Q: The target is a bacterial PTS EIIB type-2 domain-containing protein: MKKVNILVACGSGVATSTVAADEVKALCKENDIHFSLSKCSMVELPTQSQNADIVLTTNNFKGDLDVPVMSIMGFVTGINEAKLKKTLLEKLQEIQNA

The starting binder is a nanobody, numbered sequentially along its chain: QVQLVESGGGLVQPGGSLRLSCAASGFKFKASEMIWVRQAPGKGPEWIAYIFLKKGEFRDDSTKGRFTISRDNAKNTLYLQMTSLKPEDTALYYCARARYLGDEYDYRGPGTQVTVSS

Predicted complex (target, then binder):
């Protein structure tokens, strides 16, 4: 099983990125996902995404990247958080088993 | 420009098979989750299946086991293999690029008609 390189990209303040990143880490640990997690700004995203397996954003990112992108605003807002966790876990598991 | 173009539809008898193709361009196909949707006359859209990397998932048991979703990233092409077709499968079938969370997509193709009739 491979290590999943996760990049969290934030377009808002430090507190928002910390909450989102902590929720991702918790999800991975609870479900035995072998991972690394880095954070970047939206300006850094095109360059930093090249080393990631998946990009998780705290905004409604509309751009086009060479790796999968998913919004995790639900960890910050609390809206649809259960569906977000399920969907994210399924994608992380598929990446790990690829 | 994002472009999705379906092909492979047609008229087929019950029990028959069809393979639908969806040619994609103008976006990073390999990095995108893709879906098949169908819409029968007078009904709302029905999400049939989606594929993230290699593993396909089906929404309903009515198509599970009869249909297979797959992709060829080298050819930027999404596929839907349909077998044991029934009259209730008659619909416009289109591919779409999924948005994460919820039943959303941002781009779809014009669709290909599948008609299952005696």
């Amino acid at each position: 099983m491979k290590k999943v390189n996760i990049l969290v990209a934030c377009g808002s303040g430090v507190a928002t990125s910390t909450v989102a990143a902590d929720e991702v880490k918790a999800l991975c640990k609870e479900n035995d996902i072998h991972f690394s997690l880095s954070k970047c700004s939206m300006v850094e995203l095109p360059t930093q995404s090249q080393n990631a397996d998946i990009v998780l954003t705290t905004n409604n990112f509309k751009g086009d990247l060479d790796v999968p992108v998913m919004s995790i605003m639900g960890f910050v807002t609390g809206i649809n958080e259960a569906k977000l966790k399920k969907t994210l876990l399924e994608k992380l598991q598929e990446i790990q088993n690829a | 420009q994002v472009q999705l173009v379906e092909s492979g539809g047609g008229l087929v008898q019950p029990g028959g098979s069809l393979r639908l193709s969806c040619a994609a361009s103008g976006f990073k196909f390999k990095a995108s989750e893709m879906i098949w949707v169908r819409q029968a006359p007078g009904k709302g859209p029905e999400w049939i299946a989606y594929i993230f990397l290699k593993k396909g998932e089906f929404r309903d048991d009515s198509t599970k086991g009869r249909f297979t979703i797959s992709r060829d990233n080298a050819k930027n092409t999404l596929y839907l293999q349909m077998t044991s077709l029934k009259p209730e499968d008659t619909a416009l079938y289109y591919c779409a690029r999924a948005r994460y969370l919820g039943d959303e997509y941002d781009y779809r193709g014009p669709g290909t008609q599948v008609t299952v009739s005696s």

A: Every structure and binding outcome here is computed, and none is measured.

Q: Does L53F raise, lower or preserve binding?

A: It lowers predicted binding sharply. The binder's Leu53, in CDR2, rests against the target's helical Glu94 and Ile95, with a backbone hydrogen bond to Glu94. With phenylalanine, no reliable complex emerges, perhaps because the ring fits poorly there. The starting design remains the template, meaning the best design so far.

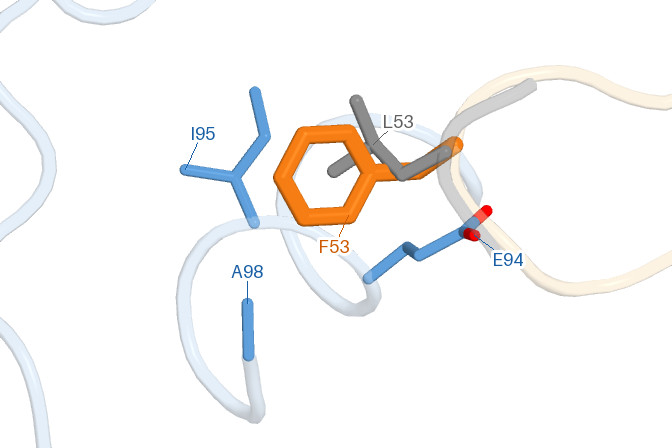
L53F beside target Glu94, Ile95 and Ala98, with the old side chain gray, the new one orange and target residues blue. Only one of the repeated predictions is pictured each time, with dashes for its possible hydrogen bonds; the text goes by what most predictions agree on, which may be fewer bonds.

Q: Does Y105P disrupt association with the target?

A: No, it is predicted to promote association. Neither residue at this CDR3 position keeps contact with the target, so proline may act by shaping the loop. Binder Leu101 gains packing against target Pro68 and a backbone-to-backbone hydrogen bond with Val69. Binder Arg99 bonds to the target's Lys62 backbone, while binder Lys28 loses its backbone bond to Asp64. Y105P joins the template.

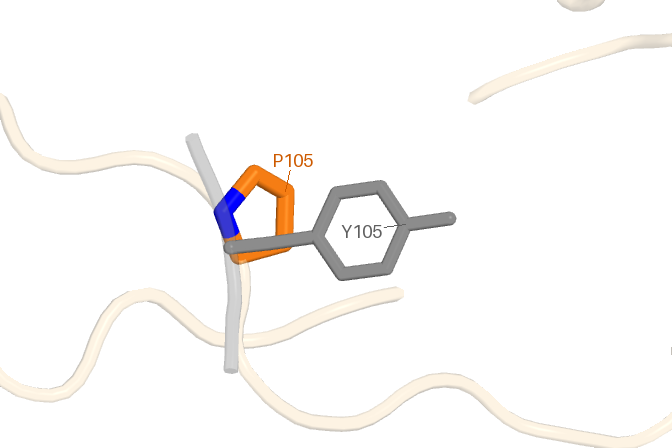
Y105P, with no target residue near enough to draw.

Q: Does the L101I candidate outperform the template?

A: No, it is predicted to underperform badly. Like leucine, isoleucine at this CDR3 site lies against target Pro68, Met70 and Lys91 and keeps the backbone bond to Val69. The contacts don't explain the drop.

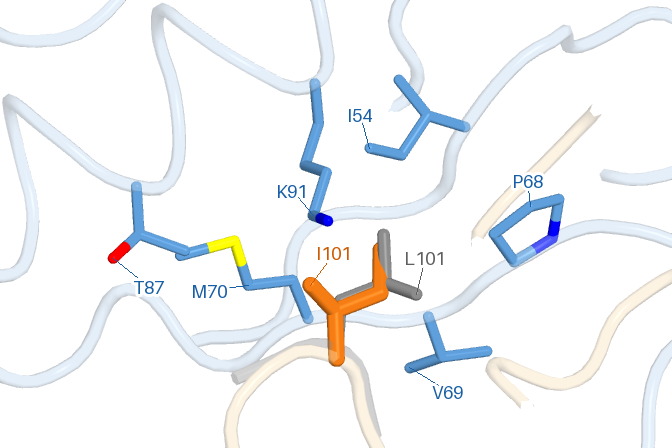
L101I among target Pro68, Val69, Met70 and Lys91.

Q: Is the L53Y version a better binder than the template?

A: No, its modelled binding is far poorer. Tyrosine keeps leucine's contacts with target Glu94 and Ile95 and even reaches Ala98, so no lost contact accounts for this. Together with L53F, it suggests that aromatic rings suit this position badly.

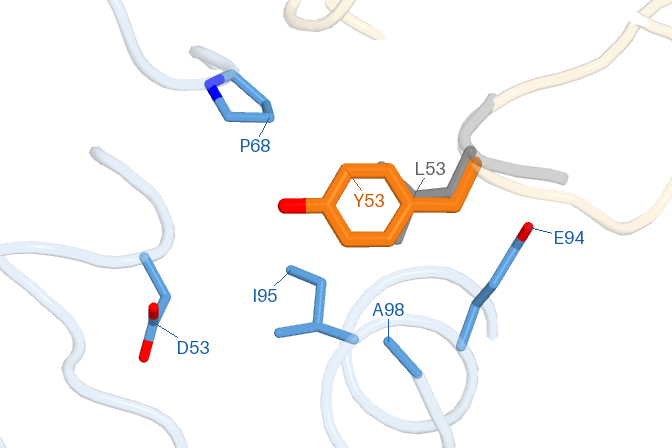
L53Y near target Glu94, Ile95 and Ala98.

Q: I need a binder at least as good as the template. Does K30S/G56P/F58Y clear that bar?

A: Yes, it is predicted to surpass it. These CDR1 and CDR2 positions make no lasting target contact before or after. Elsewhere, binder Arg97 gains a salt bridge to target Asp64, and binder Tyr100 settles against Met70 and Ser71, while binder Lys28 loses its salt bridge to Asp66. No single mutation can be credited, and all three carry forward.

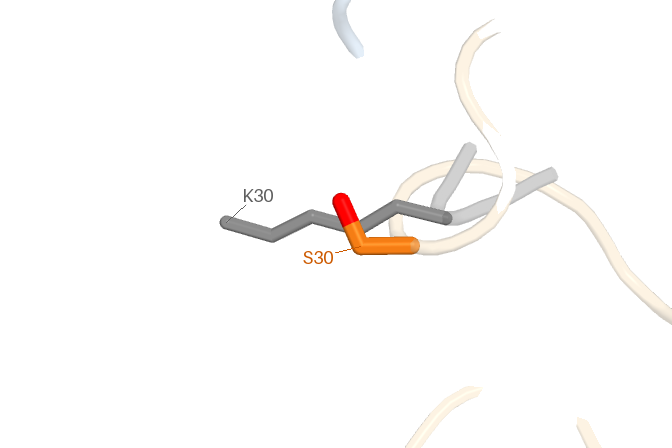
K30S, with no target residue within drawing range.

Q: Would S32H bind better or worse than the template?

A: Better, by prediction. The binder's Ser32, in CDR1, has no stable partner, whereas histidine just grazes target Asp64 and Leu65. The larger side chain may help fill the interface edge, though that is thin evidence, and binder Tyr100 loses its packing against target Met70 and Ser71. S32H is kept.

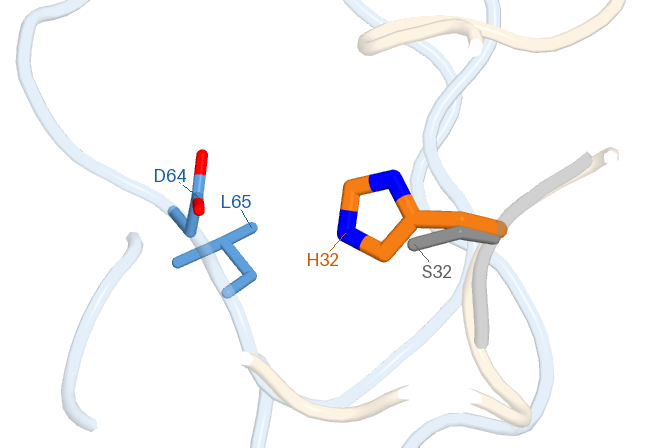
S32H beside target Asp64 and Leu65.

Q: Does K28S/P56G/Y100N raise, lower or preserve binding?

A: It greatly lowers predicted binding, leaving no dependable pose. In the template, binder Lys28 leans on target Asp66, binder Tyr100 lies against Phe61 and Val69, and binder Pro56 has no regular contact. Losing the aromatic packing may matter, but the three effects are mixed together.

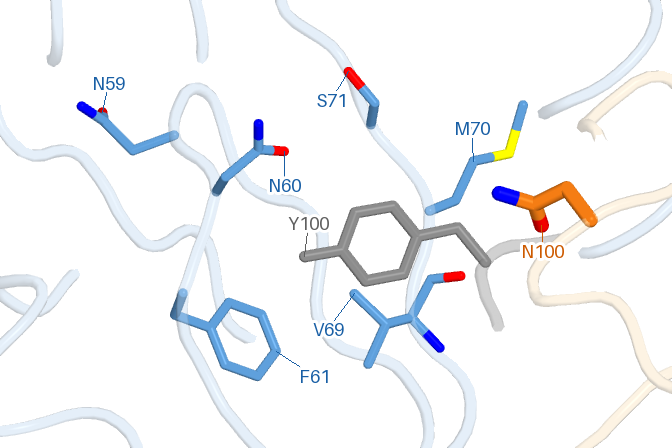
Y100N laid onto the earlier pose, near target Phe61, Val69 and Met70.

Q: Does E33A/F52I/R99I disrupt association?

A: Yes, severely in the prediction, which finds no convincing complex. The mutations remove binder Glu33's salt bridge to target Lys91, binder Phe52's ring against Pro68, Lys91, Glu94 and Ile95, and binder Arg99's hydrogen bonds to the Phe61 and Gly63 backbone. Any of these losses could contribute.

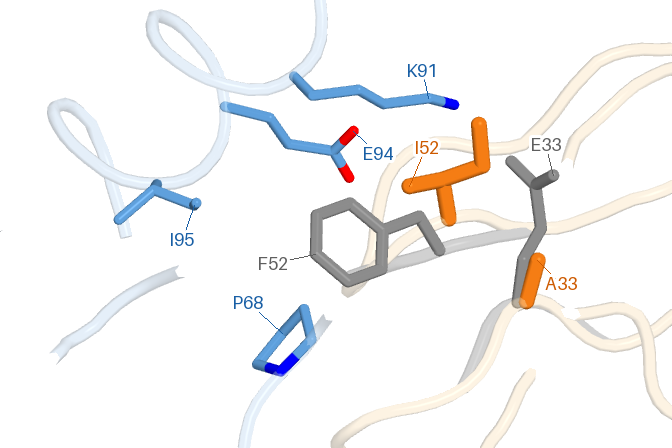
F52I and E33A laid onto the earlier pose, with target Pro68, Lys91, Glu94 and Ile95.

Q: Does A98E outperform the template?

A: No, it is expected to underperform by a wide margin. The binder's Ala98, in CDR3, has no persistent target contact, yet with glutamate the binder cannot be placed confidently. The contacts offer no explanation, though a larger, charged side chain might disturb the loop.

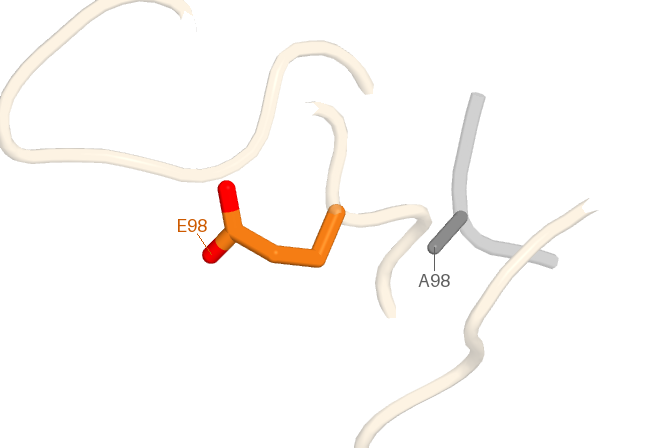
A98E, with no target residue close enough to show.

Q: Is E33A/Y100L/D103E a better binder than the template?

A: No, it is predicted to be poorer. Binder Ala33 cannot form the salt bridge to target Lys91. In CDR3, Leu100 keeps target Val69 but loses Phe61, and Glu103 only brushes target Ser71. Binder Glu57 also comes near the target's like-charged Glu90. The lost bridge and ring are plausible causes, but neither is isolated.

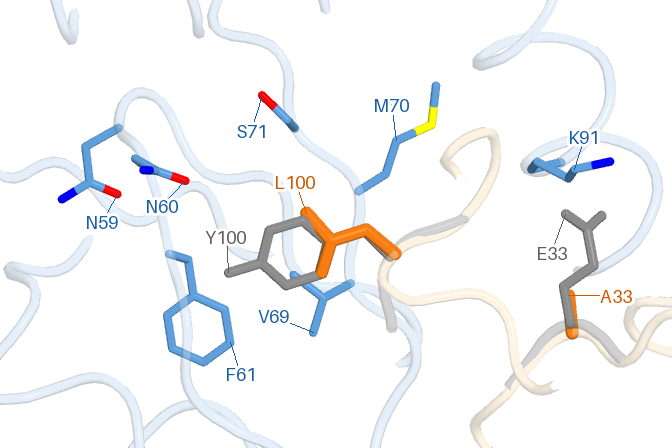
Y100L and E33A with target Phe61, Val69 and Lys91.

Q: Does F52V at least match the template?

A: No, its computed binding falls far short, with no trustworthy pose. The binder's Phe52, in CDR2, spans target Pro68 and the helix bearing Lys91, Glu94 and Ile95. Valine is also hydrophobic, but is probably too short to cover that patch.

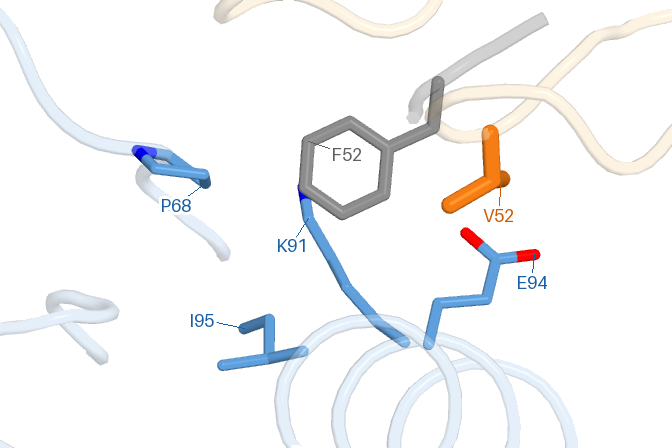
F52V facing target Pro68, Lys91, Glu94 and Ile95.

Q: Would K28N/K54R/K55Y bind better or worse?

A: Worse, as modelled. Binder Asn28 trades packing against target Asp66 for a hydrogen bond to its backbone. In CDR2, Arg54 and Tyr55 retain the backbone bonds to target Glu94, and the tyrosine adds packing there. Binder Glu57 again approaches target Glu90, so repulsion may contribute, but the cause is unclear.

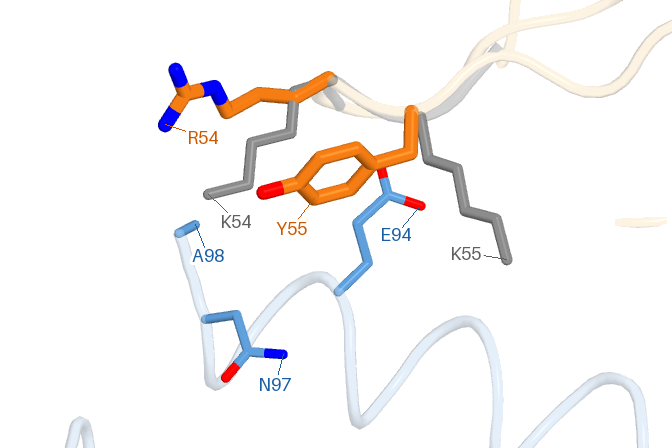
K54R and K55Y near target Glu94, Asn97 and Ala98.

Q: Does K28S alone raise, lower or preserve binding?

A: It preserves predicted binding. Serine at this CDR1 site touches target Asp66 as lysine does, and binder Ala31 now joins in. The positive charge seems dispensable, which points toward the other mutations in K28S/P56G/Y100N as the cause of that loss. The template keeps Lys28.

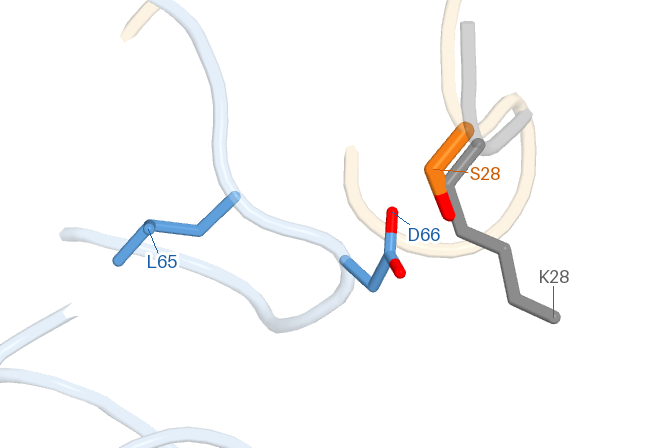
K28S beside target Leu65 and Asp66.

Q: Does Y100K disrupt association?

A: Yes, predicted association weakens. Lysine still lies against target Val69, but replaces tyrosine's packing against Phe61 with a hydrogen bond to its backbone. Binder Arg99 gains contact with target Lys62, and binder Glu57 nears Glu90. A ring probably suits this hydrophobic patch better than a flexible, charged chain.

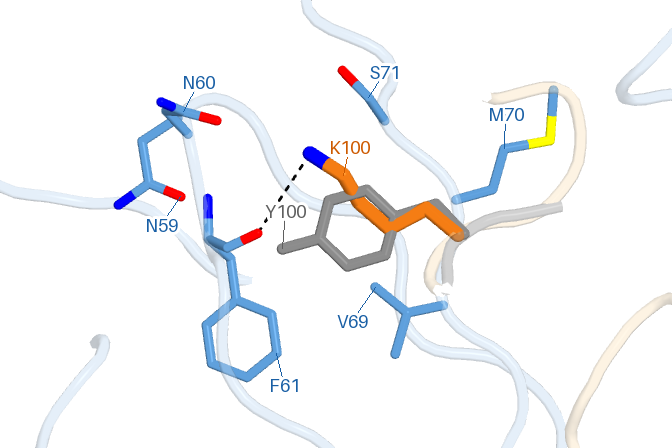
Y100K near target Asn60, Phe61 and Val69.

Q: Does S30K/H32S/P105Y outperform the template?

A: No, it underperforms heavily in the prediction. None of the three restored starting residues holds a target contact, so histidine's light touch on Asp64 and Leu65 disappears. Binder Tyr100 leaves target Phe61 and Val69, and binder Leu101 leaves Pro68, although binder Lys28 regains its salt bridge to Asp66. This fits the idea that Pro105 helps position CDR3, without isolating it.

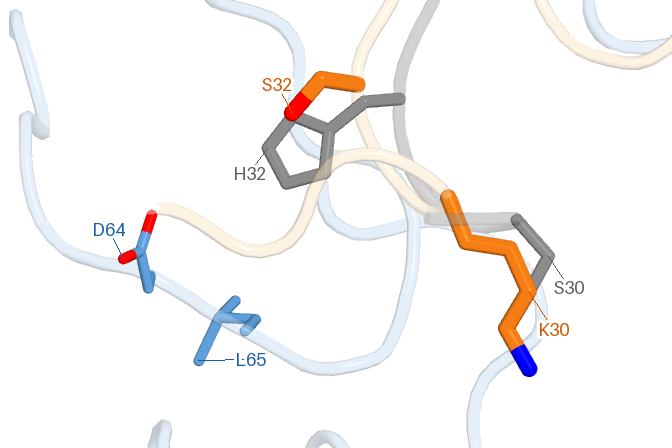
H32S and S30K with target Asp64 and Leu65.

Q: Is F52R a better binder than the template?

A: No, it is predicted to be much poorer, and no credible complex forms. Arginine has length, but its charged tip is probably a bad substitute for a nonpolar ring against target Pro68 and Ile95, even with Glu94 nearby.

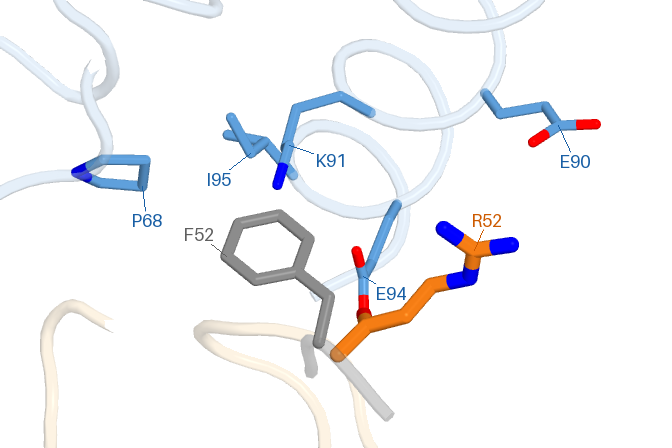
F52R among target Pro68, Glu90, Lys91, Glu94 and Ile95.

Q: Does K54R/Y100N/P105Y clear the bar set by the template?

A: No, its expected binding is far below it. Binder Arg54 keeps the backbone bond to target Glu94, and binder Tyr105, like proline, stays out of regular contact. Binder Asn100 moves from target Phe61 and Val69 to Ser71, while binder Leu101 loses its Pro68 packing and Val69 backbone bond. Those Leu101 contacts arrive with Y105P, so reversing it may be partly responsible.

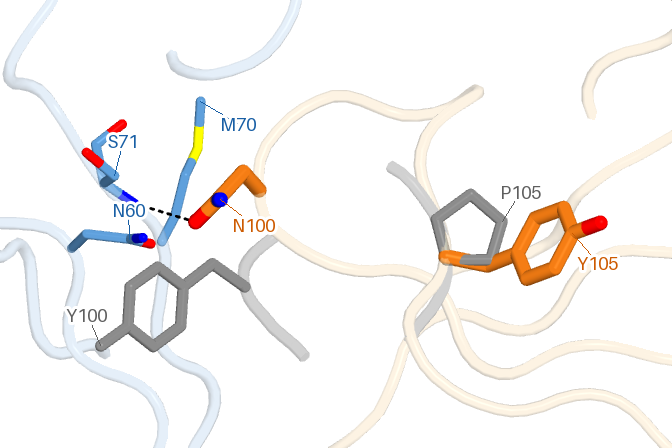
Y100N and P105Y, with the old binder laid onto the new pose, near target Asn60, Met70 and Ser71.

Q: Would L53Q bind better or worse than the template?

A: Much worse, by prediction, with no well-defined pose. Glutamine is close to leucine in size but polar, and probably sits less well against target Ile95. Given the phenylalanine and tyrosine results, both shape and hydrophobicity seem to matter.

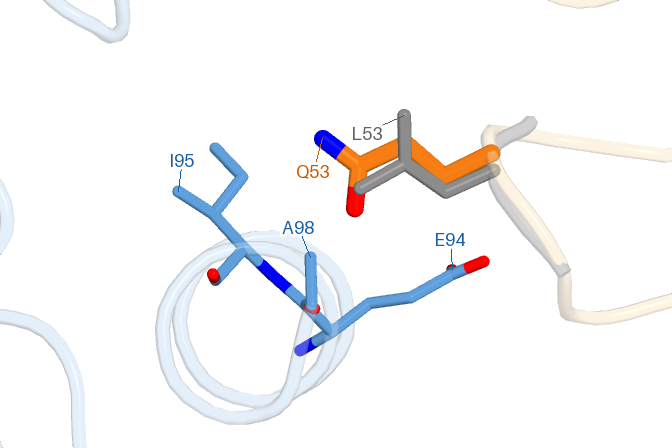
L53Q laid onto the earlier pose, beside target Glu94, Ile95 and Ala98.

Q: Which design is best overall?

A: The candidate carrying K30S/S32H/G56P/F58Y/Y105P, which has a confidently modelled interface and is predicted to bind far better than the start: QVQLVESGGGLVQPGGSLRLSCAASGFKFSAHEMIWVRQAPGKGPEWIAYIFLKKPEYRDDSTKGRFTISRDNAKNTLYLQMTSLKPEDTALYYCARARYLGDEPDYRGPGTQVTVSS

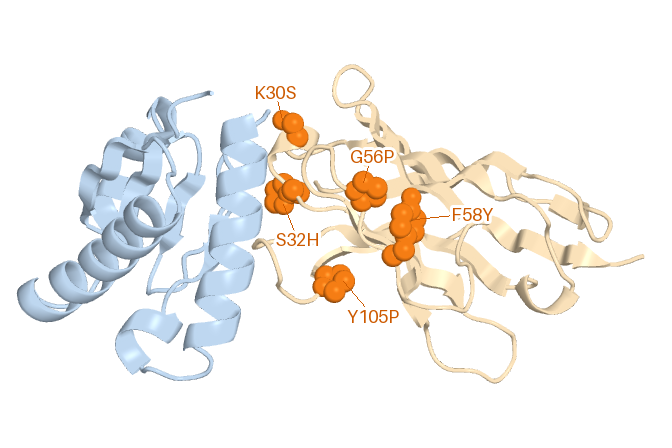
The final complex, with the target pale blue, the binder pale orange and side chains that differ from the start as orange spheres.

Q: What does this target want from a binder?

A: At the target's helix, the predictions favor an aromatic ring at binder position 52 and leucine at 53. The backbone of binder residues 53 to 55 bonds to target Glu94, and the binder's acidic Glu33 pairs with Lys91, though that bridge is never tested alone.

Along the target's stretch from Phe61 to Met70, they favor tyrosine at binder position 100 and leucine at 101, whose backbone bonds to target Val69. Binder Arg97 supplies a salt bridge to target Asp64, and binder Arg99 bonds to the target loop's backbone. They also favor binder Pro105 and His32 despite little or no direct contact, while position 28 accepts lysine or serine.

The predictions argue against a small or charged residue at binder position 52, aromatic or polar replacements at 53, glutamate at 98, losing the ring at 100, and even the modest change to isoleucine at 101.